Designing a nanobody against a Tsi6 domain-containing protein

The surface that the nanobody covered on its target, a Tsi6 domain-containing protein from Bacteroidota, was mostly helical, with an adjoining loop. It combined a hydrophobic patch of proline, alanine, valine and methionine with aromatic and charged side chains. All structures and binding outcomes described here were computed, not measured.

Target sequence: MYTDLEDNLTKKYYHEIVGKALLQAKEEYERSPDTPMNISFYNQLLDIKKTVIDHNEVYTKDEAYKKYPMAVMITRNFVAEEANIDYANMLKDIVWGISLYPTMIEE

Starting nanobody: QLQLVESGGGLVQAGGSLRLSCTASGSAELMGWFRQGPGKEREFVAYIFVSDGSTYYADSVKGRFTISRDNAKNTLYLQMNSLKSEDTAVYYCAAIRDLSRLEFDVWGKGTRVTVSS

A model of the two together, with the target as the first chain:
Amino acid sequence: MYTDLEDNLTKKYYHEIVGKALLQAKEEYERSPDTPMNISFYNQLLDIKKTVIDHNEVYTKDEAYKKYPMAVMITRNFVAEEANIDYANMLKDIVWGISLYPTMIEE
Amino acid sequence: QLQLVESGGGLVQAGGSLRLSCTASGSAELMGWFRQGPGKEREFVAYIFVSDGSTYYADSVKGRFTISRDNAKNTLYLQMNSLKSEDTAVYYCAAIRDLSRLEFDVWGKGTRVTVSS
């Protein structure tokens, strides 16, 4: 069961959910490479890891939402499986957390 | 509360054009279009930020579809050009009332678009 980022707002947890989302995005792309969103989500997550986590680039909430549309593109309303609901929540939290990342405590 | 009503759907030949409308009864911070084709999951089409008009499009429609908004009429549009059979779907207007959580929490009932060969 997924724990919302808001309930554990730390860099350690942010790194954990980015890593889990990357793993799932890669697996979904490999399973269904013809689905247009799968490679897009994987590339967006790679870019977030590179820019926000590895390079400590700072983004406002508005900039993050415009740069990383995956959080807007994915919805919870039409997802049947709990694991896919958790994935959708994780992607939304990852983008929501971008502007907060510089101020998150380590643990 | 905020309601969304779509219109403008219909039957159109491949290569043709159609404009969808969505009238909103209240305010939102972001509005967009989704679609659901036969036997497929609902998918994102386009969205627009109400504050500054910034837009984003799904790759499958980029260059063919244009999302726009008339602030005075509180109406969202989707201009669909160079239509293909794979654009056949029920098109849904959707809105995010508050960007603090990125979730489309208001949905219209949809308008059907059929693209024939």
């Amino acid at each position: 069961m997924y724990t919302d980022l808001e309930d554990n707002l730390t860099k350690k947890y942010y790194h954990e959910i980015v890593g889990k989302a990357l793993l799932q995005a890669k697996e979904e792309y490999e399973r269904s490479p013809d689905t247009p969103m799968n490679i897009s989500f994987y590339n967006q997550l790679l870019d977030i890891k590179k820019t926000v986590i590895d390079h400590n680039e700072v983004y406002t909430k508005d900039e993050a939402y415009k740069k990383y549309p995956m959080a807007v593109m994915i919805t919870r309303n039409f997802v049947a499986e709990e694991a896919n609901i958790d994935y959708a929540n994780m992607l939304k939290d990852i983008v929501w957390g971008i502007s907060l990342y510089p101020t998150m405590i380590e643990e | 509360q905020l309601q969304l009503v779509e219109s403008g759907g219909g039957l159109v030949q491949a290569g043709g054009s159609l404009r969808l409308s969505c009238t909103a009864s209240g305010s939102a911070e972001l509005m967009g279009w989704f679609r659901q084709g036969p036997g497929k999951e609902r998918e994102f089409v386009a969205y627009i930020f109400v504050s500054d008009g910034s837009t984003y499009y799904a790759d499958s429609v980029k260059g063919r579809f244009t999302i726009s908004r008339d602030n005075a009429k509180n109406t969202l549009y989707l201009q669909m050009n160079s239509l293909k059979s794979e654009d056949t779907a029920v098109y849904y207007c959707a809105a995010i009332r508050d960007l603090s959580r990125l979730e489309f929490d208001v949905w219209g009932k949809g308008t059907r678009v059929t693209v024939s060969s």

Residues are numbered sequentially along each chain, not by an antibody scheme. At the start, binder L30, Y47, L102 and F104 gathered around target V72, while binder D52, R101 and E103 formed salt bridges. Each mutant was made from the best design so far, the working design, and compared with it.

The first mutant combined S to T at position 100 with E to R at position 103. Binder S100 had only grazed target Y65 and W96, whereas E103 had formed salt bridges with target R76 and K92. The pair was disfavored by the calculation, and no reliable binding arrangement emerged. Arginine facing two positive side chains was a plausible cause, although the substitutions were not separated.

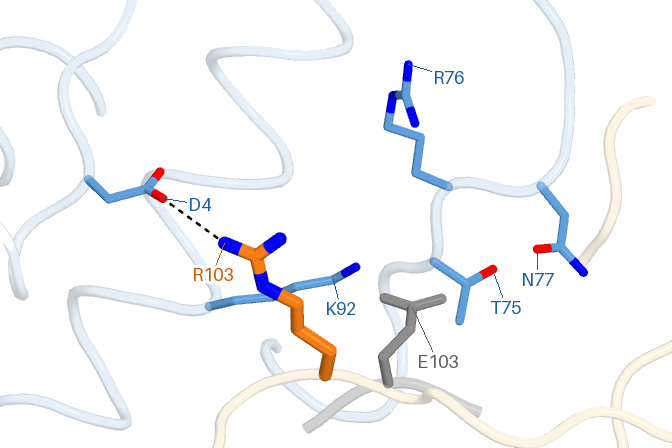
E to R at position 103, with the old side chain in gray, the new one in orange and target residues, including R76 and K92, in blue. The close-ups each come from a single predicted structure, whose polar contacts are dashed; the text follows the consensus of the predictions, so the two can differ.

Next came E to F at position 103, replacing the same partner of target R76 and K92. This was predicted to impair binding. The nanobody could not be placed with confidence, perhaps because a neutral ring cannot supply the charge pairing of a carboxylate.

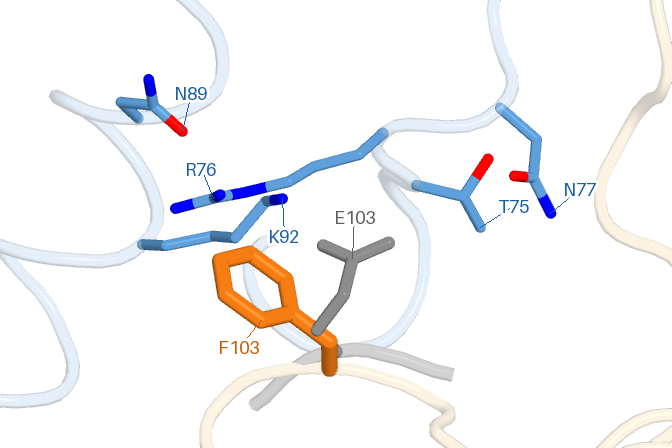
E to F at position 103, near target R76, N89 and K92.

Y to W at position 56 was paired with L to V at position 102. Binder Y56 had rested on target P69 and M73, and L102 on target Y65, A71 and V72, with a backbone hydrogen bond to K92. Predicted binding was essentially unchanged, so neither substitution was kept. The tryptophan lost M73 and the valine lost A71, while binder L99 gained target K61. These shifts may have been minor or may have offset each other.

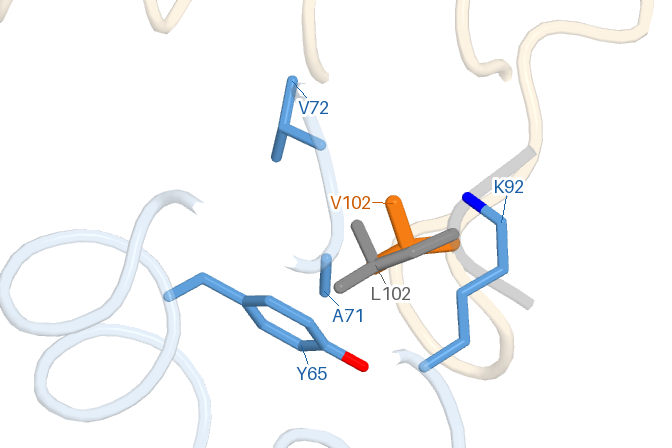
L to V at position 102, near target Y65, A71, V72 and K92.

L to Y at position 102 put an aromatic ring where leucine had met target Y65, A71 and V72. The calculation favored this mutant, and it became the working design. Tyrosine kept Y65 and V72, gave up A71 and the backbone bond to K92, and reached target K61; elsewhere, binder D59 met target P36. The ring may have fitted the space beside Y65 better than leucine did.

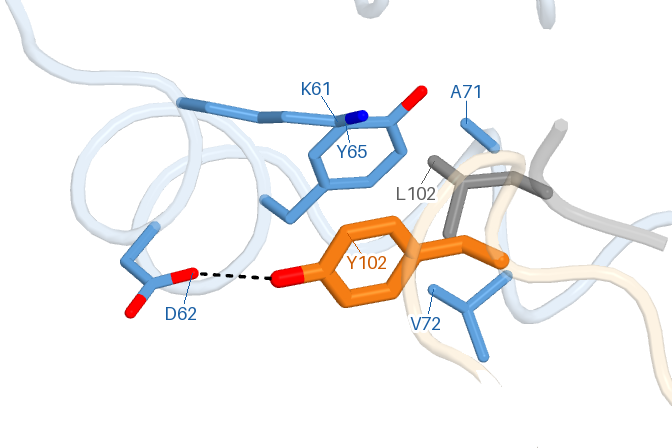
L to Y at position 102, near target K61, Y65 and V72.

R to D at position 101 was then combined with Y to L at position 102. In the working design, binder R101 lay against target W96, and Y102 against target K61, Y65 and V72. The result was computed to be strongly unfavorable, with no dependable model of the complex. Besides undoing the previous gain, the mutant brought a negative charge near target E6 and D93, the arginine's original partners, which probably repelled it.

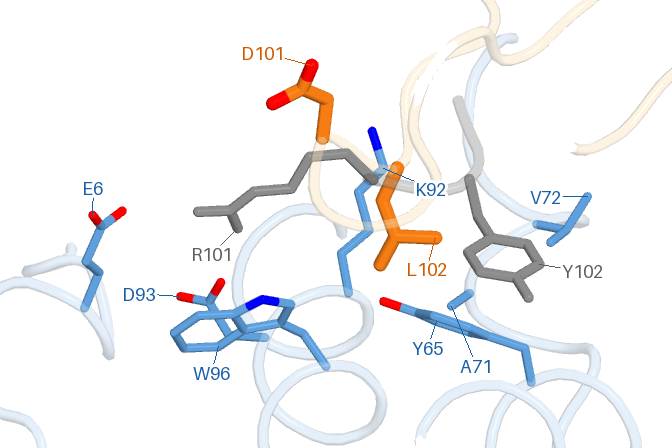
Y to L at position 102 and R to D at position 101, near target E6, Y65, D93 and W96.

Another mutant carried F to Y at position 49 and S to R at position 100. Binder F49 had leaned on target K66, and S100 had made a backbone hydrogen bond to target K61. Together they were predicted to impair binding. Y49 stayed on K66, while R100 exchanged the K61 bond for a salt bridge with target E6. Binder Y56 shifted from target K66 to M73, and binder D59 left target P36. The new salt bridge apparently did not repay these losses.

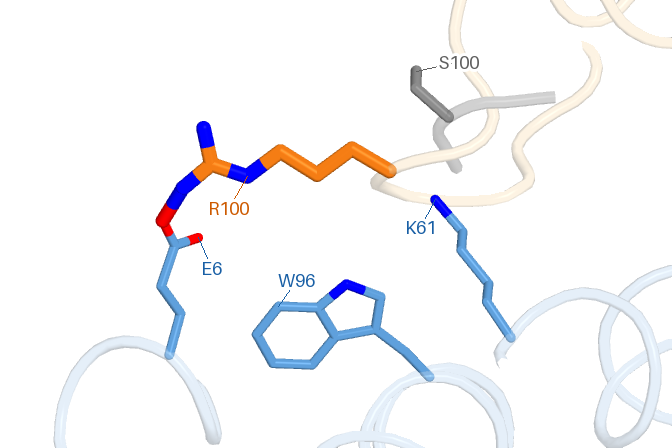
S to R at position 100, near target E6, K61 and W96.

S to R at position 100 was also made alone, again replacing the serine bonded to target K61. It was strongly disfavored by the calculation, and no convincing complex was found. A long, positive side chain may have been hard to accommodate beside that lysine.

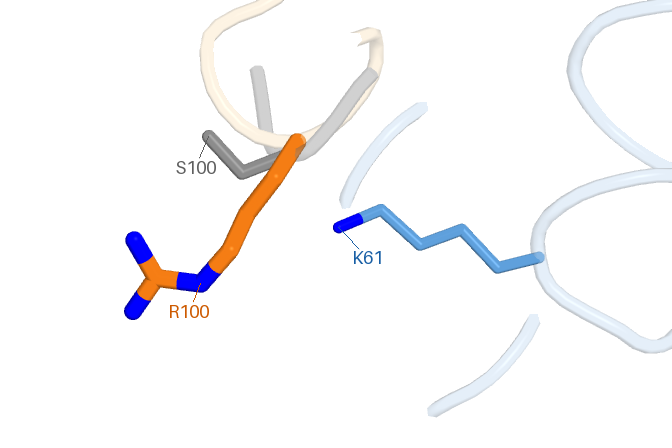
S to R at position 100, overlaid on the working design's pose beside target K61.

D to W at position 52 replaced the binder's salt-bridge partner for target K66. This was predicted to impair binding severely, and the nanobody's placement became uncertain. Lost charge pairing, the bulk of the indole ring, or both could have been responsible.

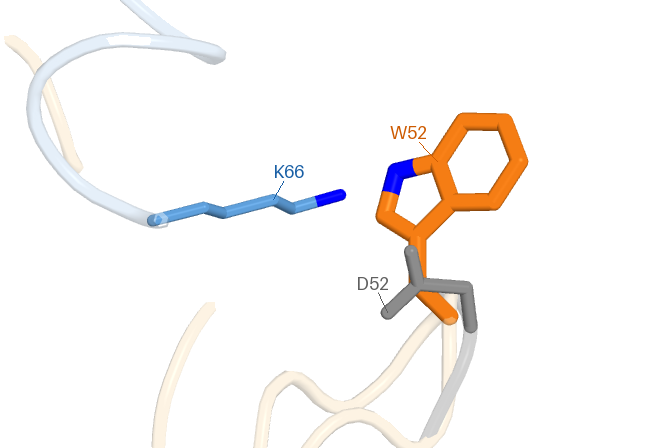
D to W at position 52, overlaid on the working design's pose beside target K66.

Y to I at position 102 exchanged the ring touching target K61, Y65 and V72 for a branched aliphatic group. The substitution was computed to be about neutral, and tyrosine stayed. Isoleucine held Y65 and V72, lost K61 and recovered the backbone bond to target K92. Among other shifts, binder F49 gained target Y65 and binder Y56 moved from target K66 to M73. Reaching K61 from this position therefore seemed optional.

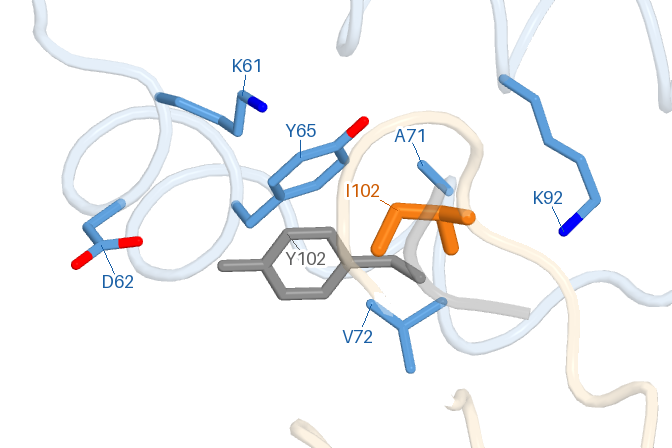
Y to I at position 102, near target K61, Y65, V72 and K92.

F to Y at position 49, this time alone, added a hydroxyl to the ring lying on target K66. It was strongly favored by the calculation and joined Y102 in the working design. The ring still lay on K66, and the only other contact difference was that binder L30 drew away from target V72. A hydroxyl might suit these polar surroundings, but the contacts did not explain so large a gain. In the earlier pairing, R100 had apparently masked it.

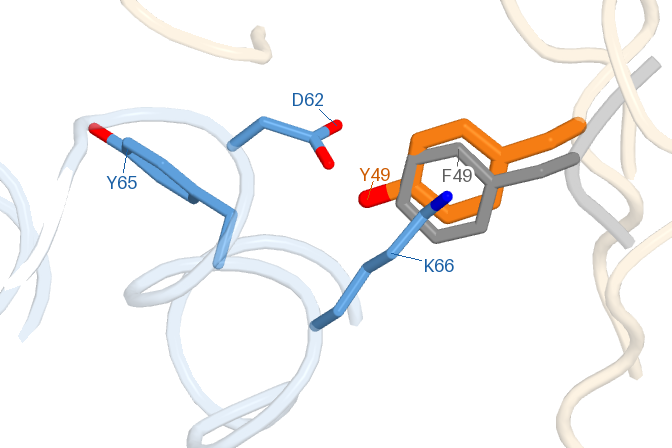
F to Y at position 49, near target D62, Y65 and K66.

E to W at position 103 changed the glutamate that bridged target R76 and K92. The mutant was computed to be highly unfavorable and yielded no trustworthy pose. As with arginine and phenylalanine, the likely problem was the missing negative charge between two basic residues.

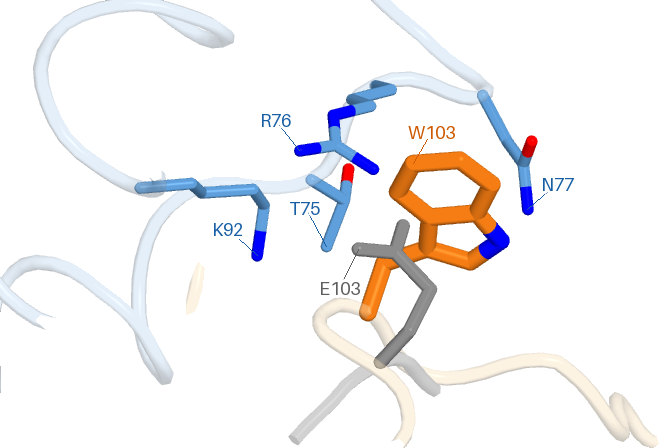
E to W at position 103, overlaid on the working design's pose near target R76 and K92.

Y to F at position 49 came next, together with R to K at position 101. Binder Y49 had touched target K66, while R101 had paired with target E6 and D93 and lain against W96. The calculation strongly disfavored the combination. F49 kept K66, but K101 found no stable partner, and binder S100 lost its bond to target K61. Lysine probably could not reproduce arginine's flat, multiply bonding guanidinium group, though reverting position 49 could itself have explained much of the loss.

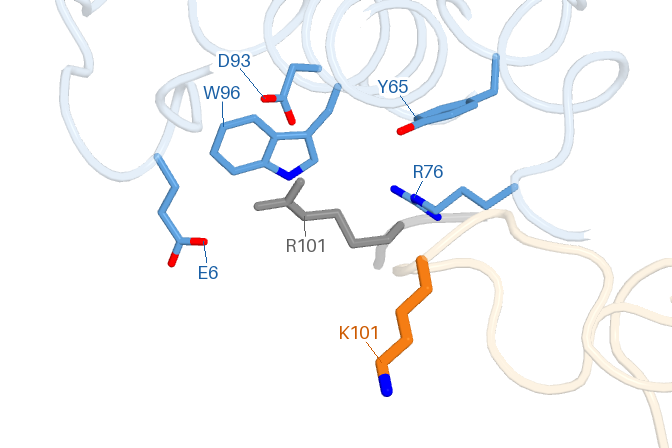
R to K at position 101, near target E6, D93 and W96.

F to M at position 104 substituted a flexible chain for the ring seated on target V72. This was predicted to impair binding greatly. Methionine merely brushed target V72 and N77, although binder L30 regained V72 and binder Y102 added a hydrogen bond to target D62. Firm coverage of the valine by a broad ring seemed to matter more than those additions.

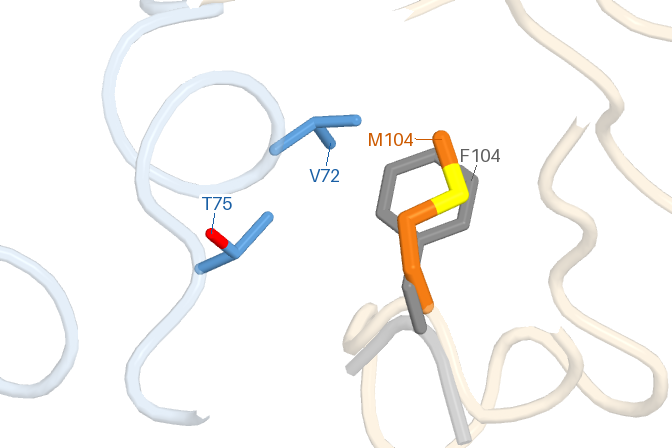
F to M at position 104, near target V72 and T75.

Y to L at position 102 restored the starting residue where tyrosine met target K61, Y65 and V72. It was computed to be unfavorable. Leucine resumed its original contacts, but the hydrogen bonds from binder Y56 to target K66 and from binder S100 to target K61 disappeared. Tyrosine may have supported these neighbors, yet isoleucine had also lost the Y56 bond without penalty, so the contacts explained the preference only partly.

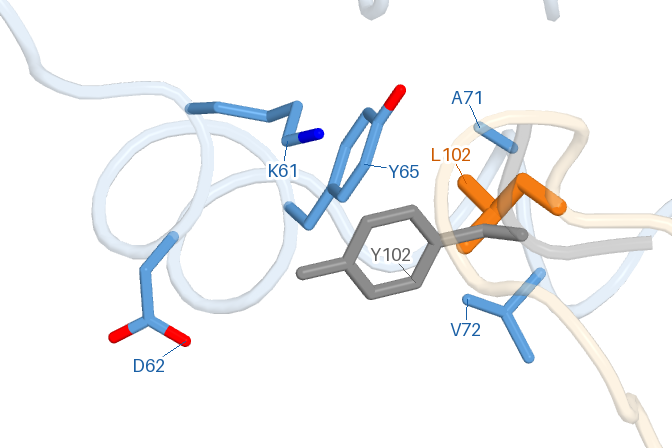
Y to L at position 102, near target K61, Y65, A71 and V72.

F to V at position 104 placed a small branched residue where phenylalanine covered target V72. The mutant was heavily disfavored by the calculation, with no well-defined bound arrangement. Taken with methionine, this suggested that hydrophobicity was insufficient without the ring's size and shape.

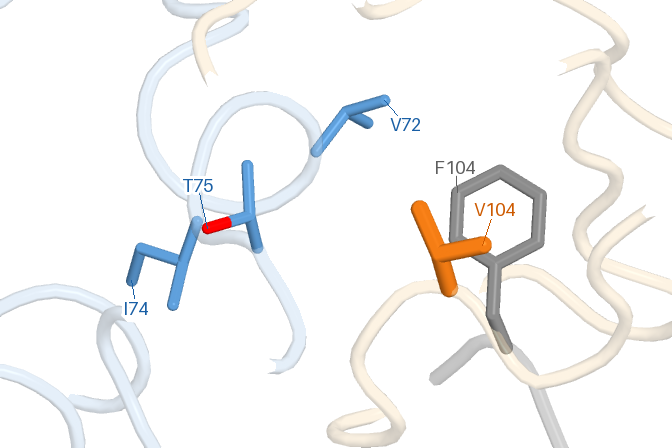
F to V at position 104, near target V72, I74 and T75.

Y to L at position 102 was then joined by E to D at position 103. The tyrosine had contacted target K61, Y65 and V72, and the glutamate target R76 and K92. The pair was predicted to impair binding sharply. Leucine again traded K61 for A71 and a backbone bond to K92, while aspartate paired only with R76. The backbone bond of binder S100 moved from target K61 to Y65. The missing K92 salt bridge may have added to leucine's cost.

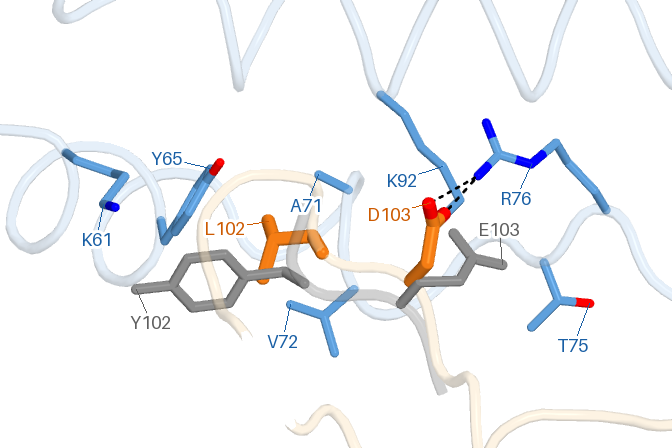
Y to L at position 102 and E to D at position 103, near target Y65, V72, R76 and K92.

L to I at position 30 was combined with E to D at position 103. Binder L30 had only skimmed target V72, while E103 bridged target R76 and K92. This mutant was predicted to improve binding and became the working design. I30 made no persistent target contact, D103 held both salt bridges, and binder Y47 gained target P69. The shorter acid could apparently reach both partners in this setting, with Y102 beside it, but neither substitution could be credited alone.

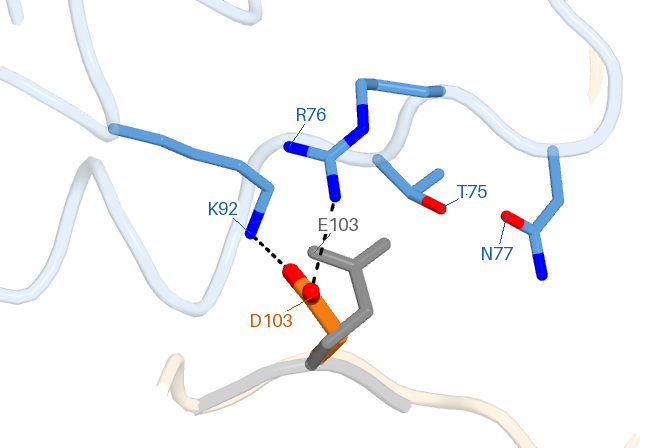
E to D at position 103, near target T75, R76, N77 and K92.

That mutant was the best design overall, carrying I30, Y49, Y102 and D103. It was strongly favored by the calculation over the start, and its interface was predicted with confidence.

Final nanobody: QLQLVESGGGLVQAGGSLRLSCTASGSAEIMGWFRQGPGKEREFVAYIYVSDGSTYYADSVKGRFTISRDNAKNTLYLQMNSLKSEDTAVYYCAAIRDLSRYDFDVWGKGTRVTVSS

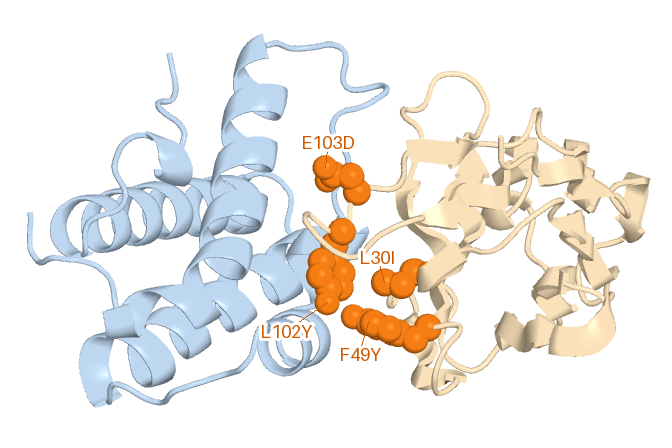
The final complex, with the target in pale blue, the binder in pale orange and side chains that differ from the start as orange spheres.

Against this target, the predictions favored aromatic packing combined with matched charges. Binder Y47, Y102 and F104 covered target V72, while binder F34, F44, R42 and W107 extended the interface over target M73, T75 and F78. Position 104 did best with phenylalanine, and position 102 with tyrosine or, where tested, isoleucine. Target K66 was held by binder Y49, D52 and Y56, with tyrosine at 49 giving the clearest single predicted gain.

The calculations also favored a small serine at binder position 100, arginine at 101 facing target E6, D93 and W96, and an acid at 103 able to reach both target R76 and K92. They argued against replacing the acids at 52 or 103 with aromatic rings, reversing the charge at 101 or 103, placing arginine at 100 or leucine at 102, and giving up the ring at 104.